Interviewer: What is the target, and what are the starting sequences?

The target is the UPF0102 protein HKN65_07290, from Gammaproteobacteria: MARRSTGAVGRRAERLACRYLEARGLRPVAQNFRRRGGEIDLLMLEDACLVVVEVRYRKSSAFIDPELTVDRHKQRRLVRTAALFLARHRHFAGHAMRFDVVSIEGHDKPRVRWIRDAFRPDDSKL

The starting binder is a nanobody, numbered sequentially along its chain: QVQLQESGGGLVQPGGSLRLSCAASGRTISDFILSWFRQAPGKEREFVATAILSRDIVFYADSVQGRFTVSRDNAKNTVYLQMNSLKPEDTAVYYCAILELGRDGEPPEYWGQGTQVTVSS

Computed backbone of the complex, before any changes:
């Protein structure tokens, strides 16, 4: 099961994910945005959409498919933290939100997988 | 300052329905994050649903997906949790909690006192 690394390995994976997405037209907005009860690895901007990126790292490749889904508890934490970010940065108030996963496997020749829209709201009409 | 009052709990048979209300006073909550949590005796509190009120979106816990629905009435400053197809496992004290958005510093968090839901035959 892919596990988030702390320290130098985790920061390297996040930098790689950021550069990978920049090369594909996204602009970085924030890294490691933390609030009580949640943390966002990367916040990127694609047009008028704020993209919340969860970065996952595995040291070695294996036969096993990586777990790229985001469980409900993590989804709640990401959404809550993103909403707190948007509220404090009013120039993004009109931006849509999207939640992506970037998985990095390996170290010397990393393989990057980008899952757009890894999860969506269960209901969008209140 | 915001005060929250939950209501609508009670005793219901399996398969039944209840609608919980979270009425807010003091401030309009249309720009808050509102969550429903529940806690059964001897268990940790678990999230049930989280609504981003400013964006009209909701996320549900897997255990209630498809059975519970969040809605709101802005004129009454109230958020609802419609609970259908209730199971004994849904027995708990249900709490609503809100986070005030757009404030400097630590976001204020407000909790209701809870309402008991008991699903038993």
């Amino acid at each position: 099961m892919a596990r988030r690394s702390t320290g130098a390995v985790g920061r390297r994976a996040e930098r790689l994910a950021c550069r990978y997405l920049e090369a594909r037209g996204l602009r970085p907005v924030a890294q490691n945005f933390r609030r009580r009860g949640g943390e966002i690895d990367l916040l990127m901007l694609e047009d008028a959409c704020l993209v919340v990126v969860e970065v996952r790292y595995r040291k070695s490749s294996a036969f096993i498919d990586p777990e790229l889904t985001v469980d409900r508890h993590k989804q709640r934490r990401l959404v809550r933290t993103a909403a707190l970010f948007l509220a404090r940065h009013r120039h993004f108030a009109g931006h849509a939100m999207r939640f992506d996963v970037v998985s990095i496997e390996g170290h010397d020749k990393p393989r990057v997988r980008w899952i757009r829209d890894a999860f969506r709201p269960d209901d969008s009409k209140l | 300052q915001v005060q929250l009052q939950e209501s609508g709990g009670g005793l219901v048979q399996p398969g039944g329905s209840l609608r919980l209300s979270c009425a807010a006073s003091g401030r309009t909550i249309s720009d808050f994050i509102l969550s429903w949590f529940r806690q059964a005796p001897g268990k940790e509190r678990e999230f049930v649903a989280t609504a981003i009120l400013s964006r009209d979106i909701v996320f549900y816990a897997d255990s209630v997906q498809g059975r519970f629905t969040v809605s709101r009435d802005n004129a009454k400053n109230t958020v609802y949790l419609q609970m259908n197809s209730l199971k004994p496992e849904d027995t708990a004290v249900y709490y609503c909690a809100i986070l005030e958005l757009g404030r400097d510093g630590e976001p204020p968090e407000y909790w209701g006192q809870g309402t008991q839901v008991t699903v038993s035959s």

Designer: The site spans an arginine-rich target helix, including R76, V79, R80 and L84, a loop around H95, and the tail from F119 to L126. The binder's CDR2 runs along the tail, while CDR1, CDR3 and the framework meet the helix. All structures and outcomes here are computed, not measured. Each mutant is compared with the template, the best design so far.

Interviewer: What do D56K and I57M do in CDR2?

Designer: The mutant ranks better and becomes the template. K56 stays against target L126, and its backbone adds a hydrogen bond to S124. M57 keeps isoleucine's contact with target P121 but leaves S124. Either mutation could be responsible.

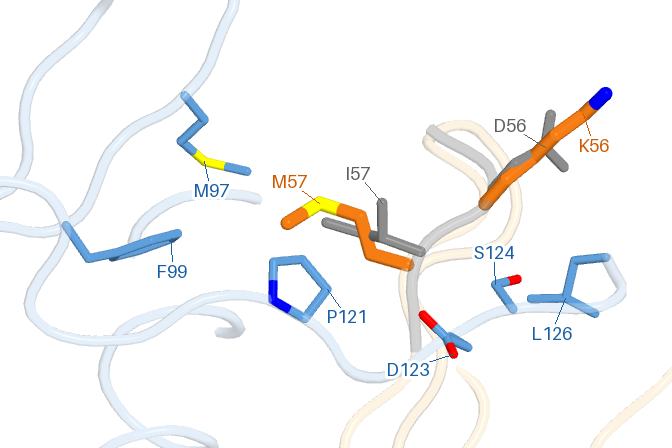
D56K and I57M near target P121, S124 and L126, with old side chains gray, new ones orange and target residues blue. Here and below, any dashes link polar atoms that lie close in one sampled model; only those that persist from model to model count as bonds in the text.

Interviewer: And S35G in CDR1 with L99W in CDR3?

Designer: They rank far worse, with no reliable binding mode. Binder S35 hydrogen-bonds to target R76, and L99 rests against R80 and L84. Glycine removes the hydroxyl and tryptophan may crowd the helix, but their effects cannot be separated.

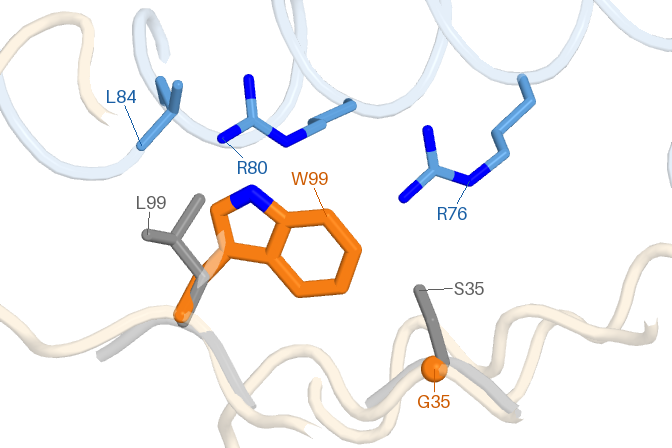
S35G and L99W, laid onto the template's pose, beside target R76, R80 and L84.

Interviewer: What about T50K in CDR2 with G102D in CDR3?

Designer: This pair is predicted to diminish binding sharply, leaving the placement uncertain. T50 hydrogen-bonds to target R76, so lysine would put like charges together. G102 only grazes target A87, though replacing it could also strain the loop.

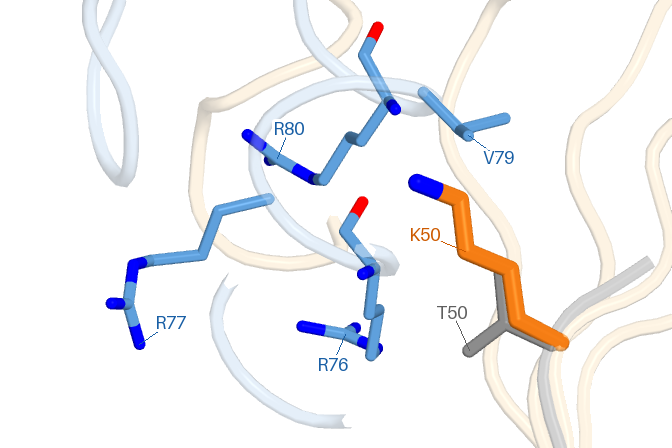
T50K, laid onto the template's pose, near target R76, V79 and R80.

Interviewer: How does M57T fare?

Designer: Far worse in the ranking, with no convincing arrangement. Methionine lies against target P121, as isoleucine does at the start. Threonine is probably too small and polar for that job.

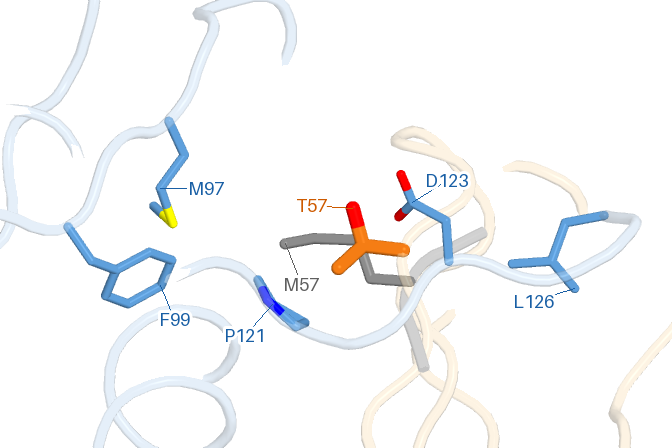
M57T near target M97, F99 and P121.

Interviewer: And R55L, also in CDR2?

Designer: It is expected to hurt. Arginine touches target L86 and M97 and hydrogen-bonds to the backbone of A93 and H95. Leucine retains only L86. Its side chain has no hydrogen-bond donor, which likely explains the decline.

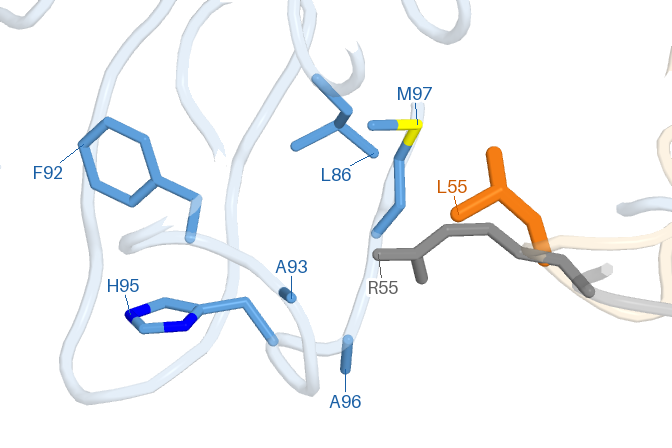
R55L near target L86, A93, H95 and M97.

Interviewer: What happens with R55K and L99A?

Designer: The mutant ranks far worse, and its position on the target is unresolved. Lysine has less reach than arginine toward target A93 and H95, while alanine offers less surface to R80 and L84. Either could matter.

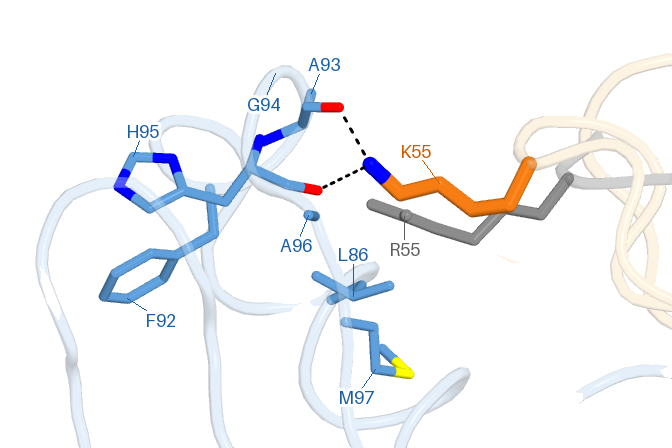
R55K near target L86, A93 and H95.

Interviewer: And L101I with G102I in CDR3?

Designer: They rank worse. L101 sits against target A83 and L84, whereas isoleucine meets A87 instead. I102 only brushes A87, as glycine does, so its bulk appears to add little.

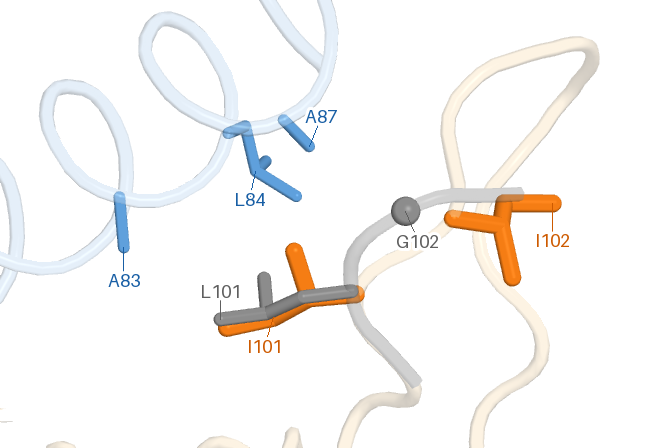
L101I and G102I beside target A83, L84 and A87.

Interviewer: What about T50I with G105D in CDR3?

Designer: Together they are predicted to boost binding, and both enter the template. I50 trades threonine's hydrogen bond with target R76 for nonpolar contact across R76, V79 and R80; arginine's hydrocarbon stem can serve as a packing surface. G105 merely skims target R88, but D105 forms salt bridges with R35 and R88, and its backbone hydrogen-bonds to R35. This mutant cannot apportion the credit.

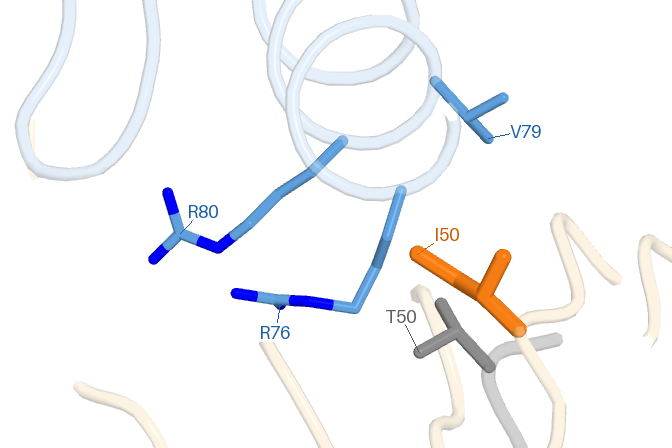
T50I beside target R76, V79 and R80.

Interviewer: How do L101Y and G102K fare?

Designer: They are expected to hurt considerably. Y101 keeps target A83 and A87 but loses leucine's contact with L84. K102 finds no lasting partner, where glycine lightly touches A87 and R88. Binder Y60 and Q65 also lose contacts with target D122, suggesting a wider shift.

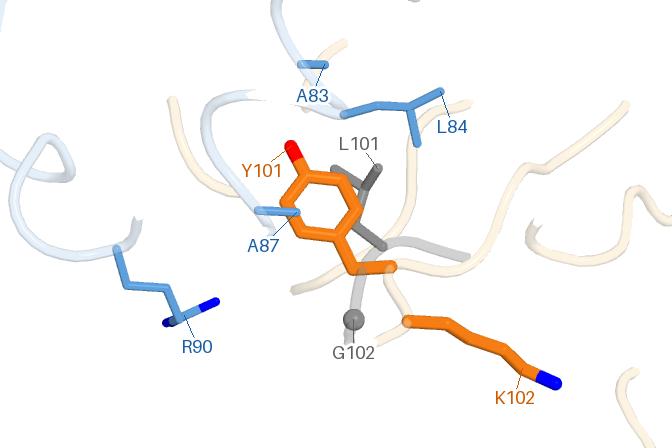
L101Y and G102K near target A83, L84, A87 and R90.

Interviewer: And F59Q in CDR2?

Designer: It ranks far worse. Phenylalanine nestles among target V79, F99, F119, R120 and P121. Glutamine turns away to hydrogen-bond with target R72 and Q75. Those bonds apparently cannot compensate for vacating a largely hydrophobic patch.

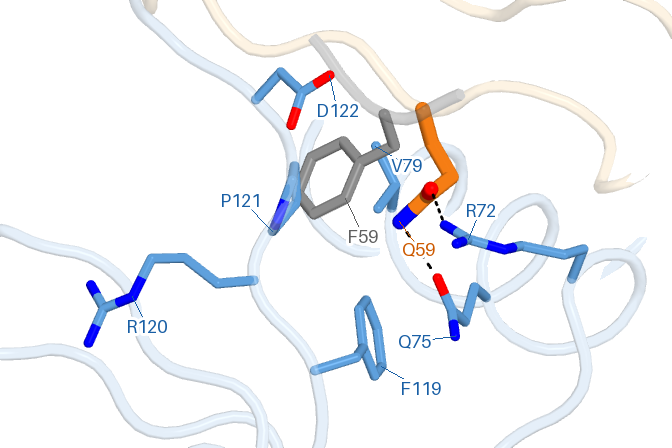
F59Q among target R72, Q75, V79, F119 and P121.

Interviewer: What do R55K and L99A do on the current template?

Designer: They rank worse. K55 preserves arginine's contact with target L86 and its hydrogen bonds to the A93 and H95 backbone. A99 loses target L84 and scarcely reaches R80. That points toward L99A as the cost, although it is not isolated.

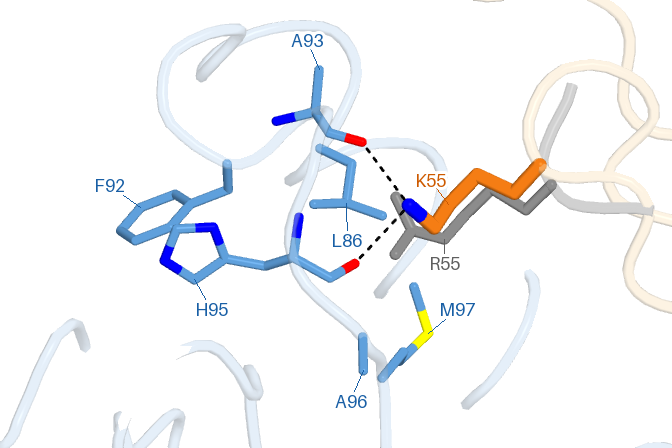
R55K beside target L86, A93 and H95.

Interviewer: And F59Y with L99F?

Designer: They are predicted to diminish binding greatly. Y59 keeps phenylalanine's neighbors, and binder F99 still meets target R80 and L84, though L101 loses A87. The contacts do not explain so large a drop.

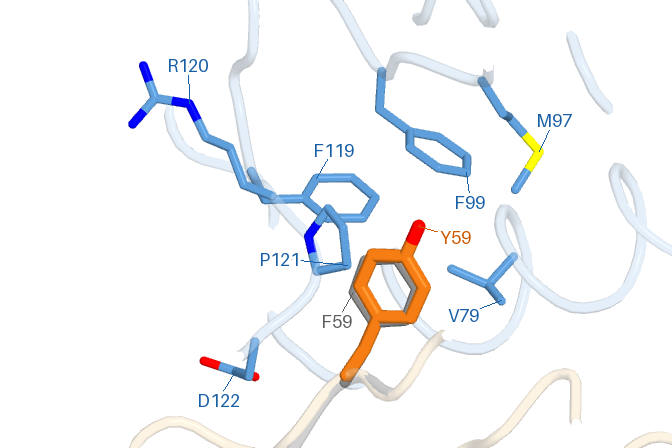
F59Y among target V79, F99, F119 and P121.

Interviewer: What about F59I?

Designer: It is expected to help and is carried forward. Isoleucine holds target V79, F119 and P121, gives up F99 and R120, and adds Q75. Binder Y60's backbone hydrogen bond switches from target D122 to R72. A compact hydrophobic side chain may fit better between helix and tail.

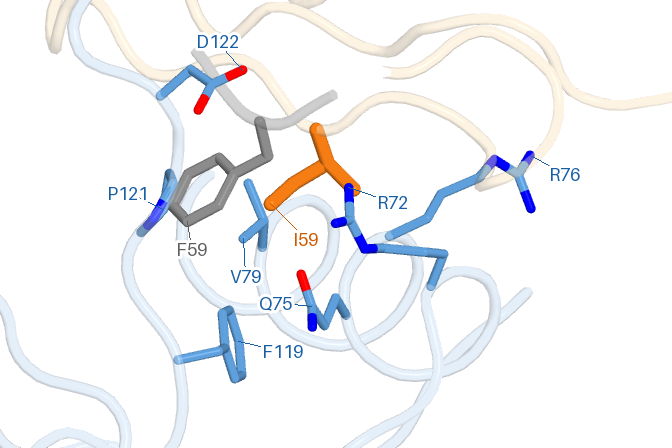
F59I among target Q75, V79, F119 and P121.

Interviewer: And D105S?

Designer: It ranks about the same, so the template keeps aspartate. Serine loses the salt bridges to target R35 and R88 and only grazes R35. Those bridges therefore seem dispensable, perhaps because they compete with water. This hints that T50I matters more in the earlier pair.

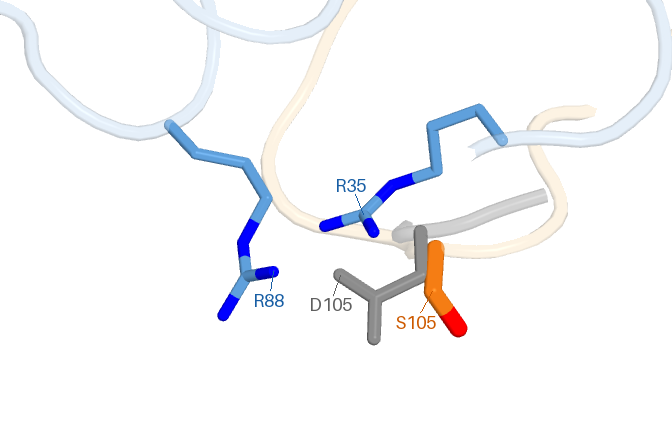
D105S near target R35 and R88.

Interviewer: What does G102K do alone?

Designer: It ranks far worse. Where glycine skims target A87 and R88, K102's backbone hydrogen-bonds to R88. However, binder I33 loses target R80, I50 loses R76, and I52 loses V79. Replacing flexible glycine may reshape CDR3 and displace the binder along the helix.

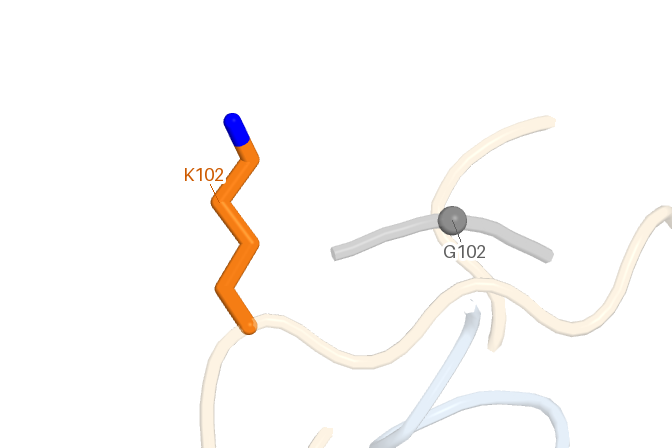
G102K, with the template laid onto the mutant's pose and no target residue close enough to draw.

Interviewer: Which design is best overall?

Designer: The one carrying T50I, D56K, I57M, F59I and G105D, which ranks far better than the start and has a confidently predicted interface.

Its sequence is: QVQLQESGGGLVQPGGSLRLSCAASGRTISDFILSWFRQAPGKEREFVAIAILSRKMVIYADSVQGRFTVSRDNAKNTVYLQMNSLKPEDTAVYYCAILELGRDDEPPEYWGQGTQVTVSS

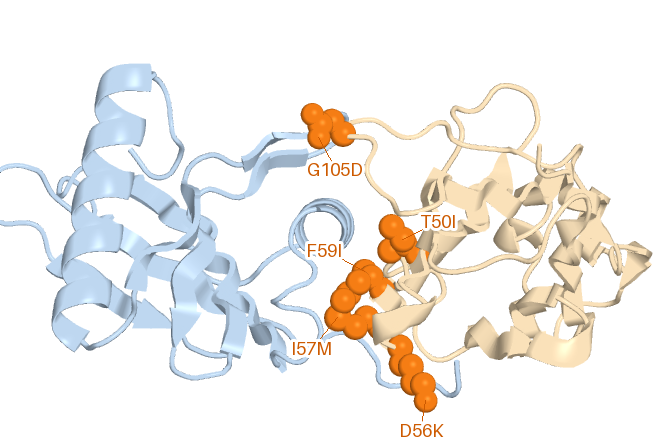
The final complex, target pale blue and binder pale orange, with side chains that differ from the start as orange spheres.

Interviewer: What does this target want from a binder?

Designer: The predictions favor nonpolar packing along its helix and tail: binder I50 against target R76 and R80, M57 against M97 and P121, and I59 against V79, F119 and P121. Leucines at binder positions 99 and 101 cover target L84, though their replacements appear only in paired mutations. Position 55 favors a long hydrogen-bond donor, such as arginine, reaching the backbone of target A93 and H95. Position 105 accepts aspartate or serine.

The predictions disfavor small or polar replacements at binder positions 57 and 59, leucine at 55, and lysine at 102, where glycine looks safest. A new hydrogen bond is unlikely to pay if it costs the packing against the helix and tail.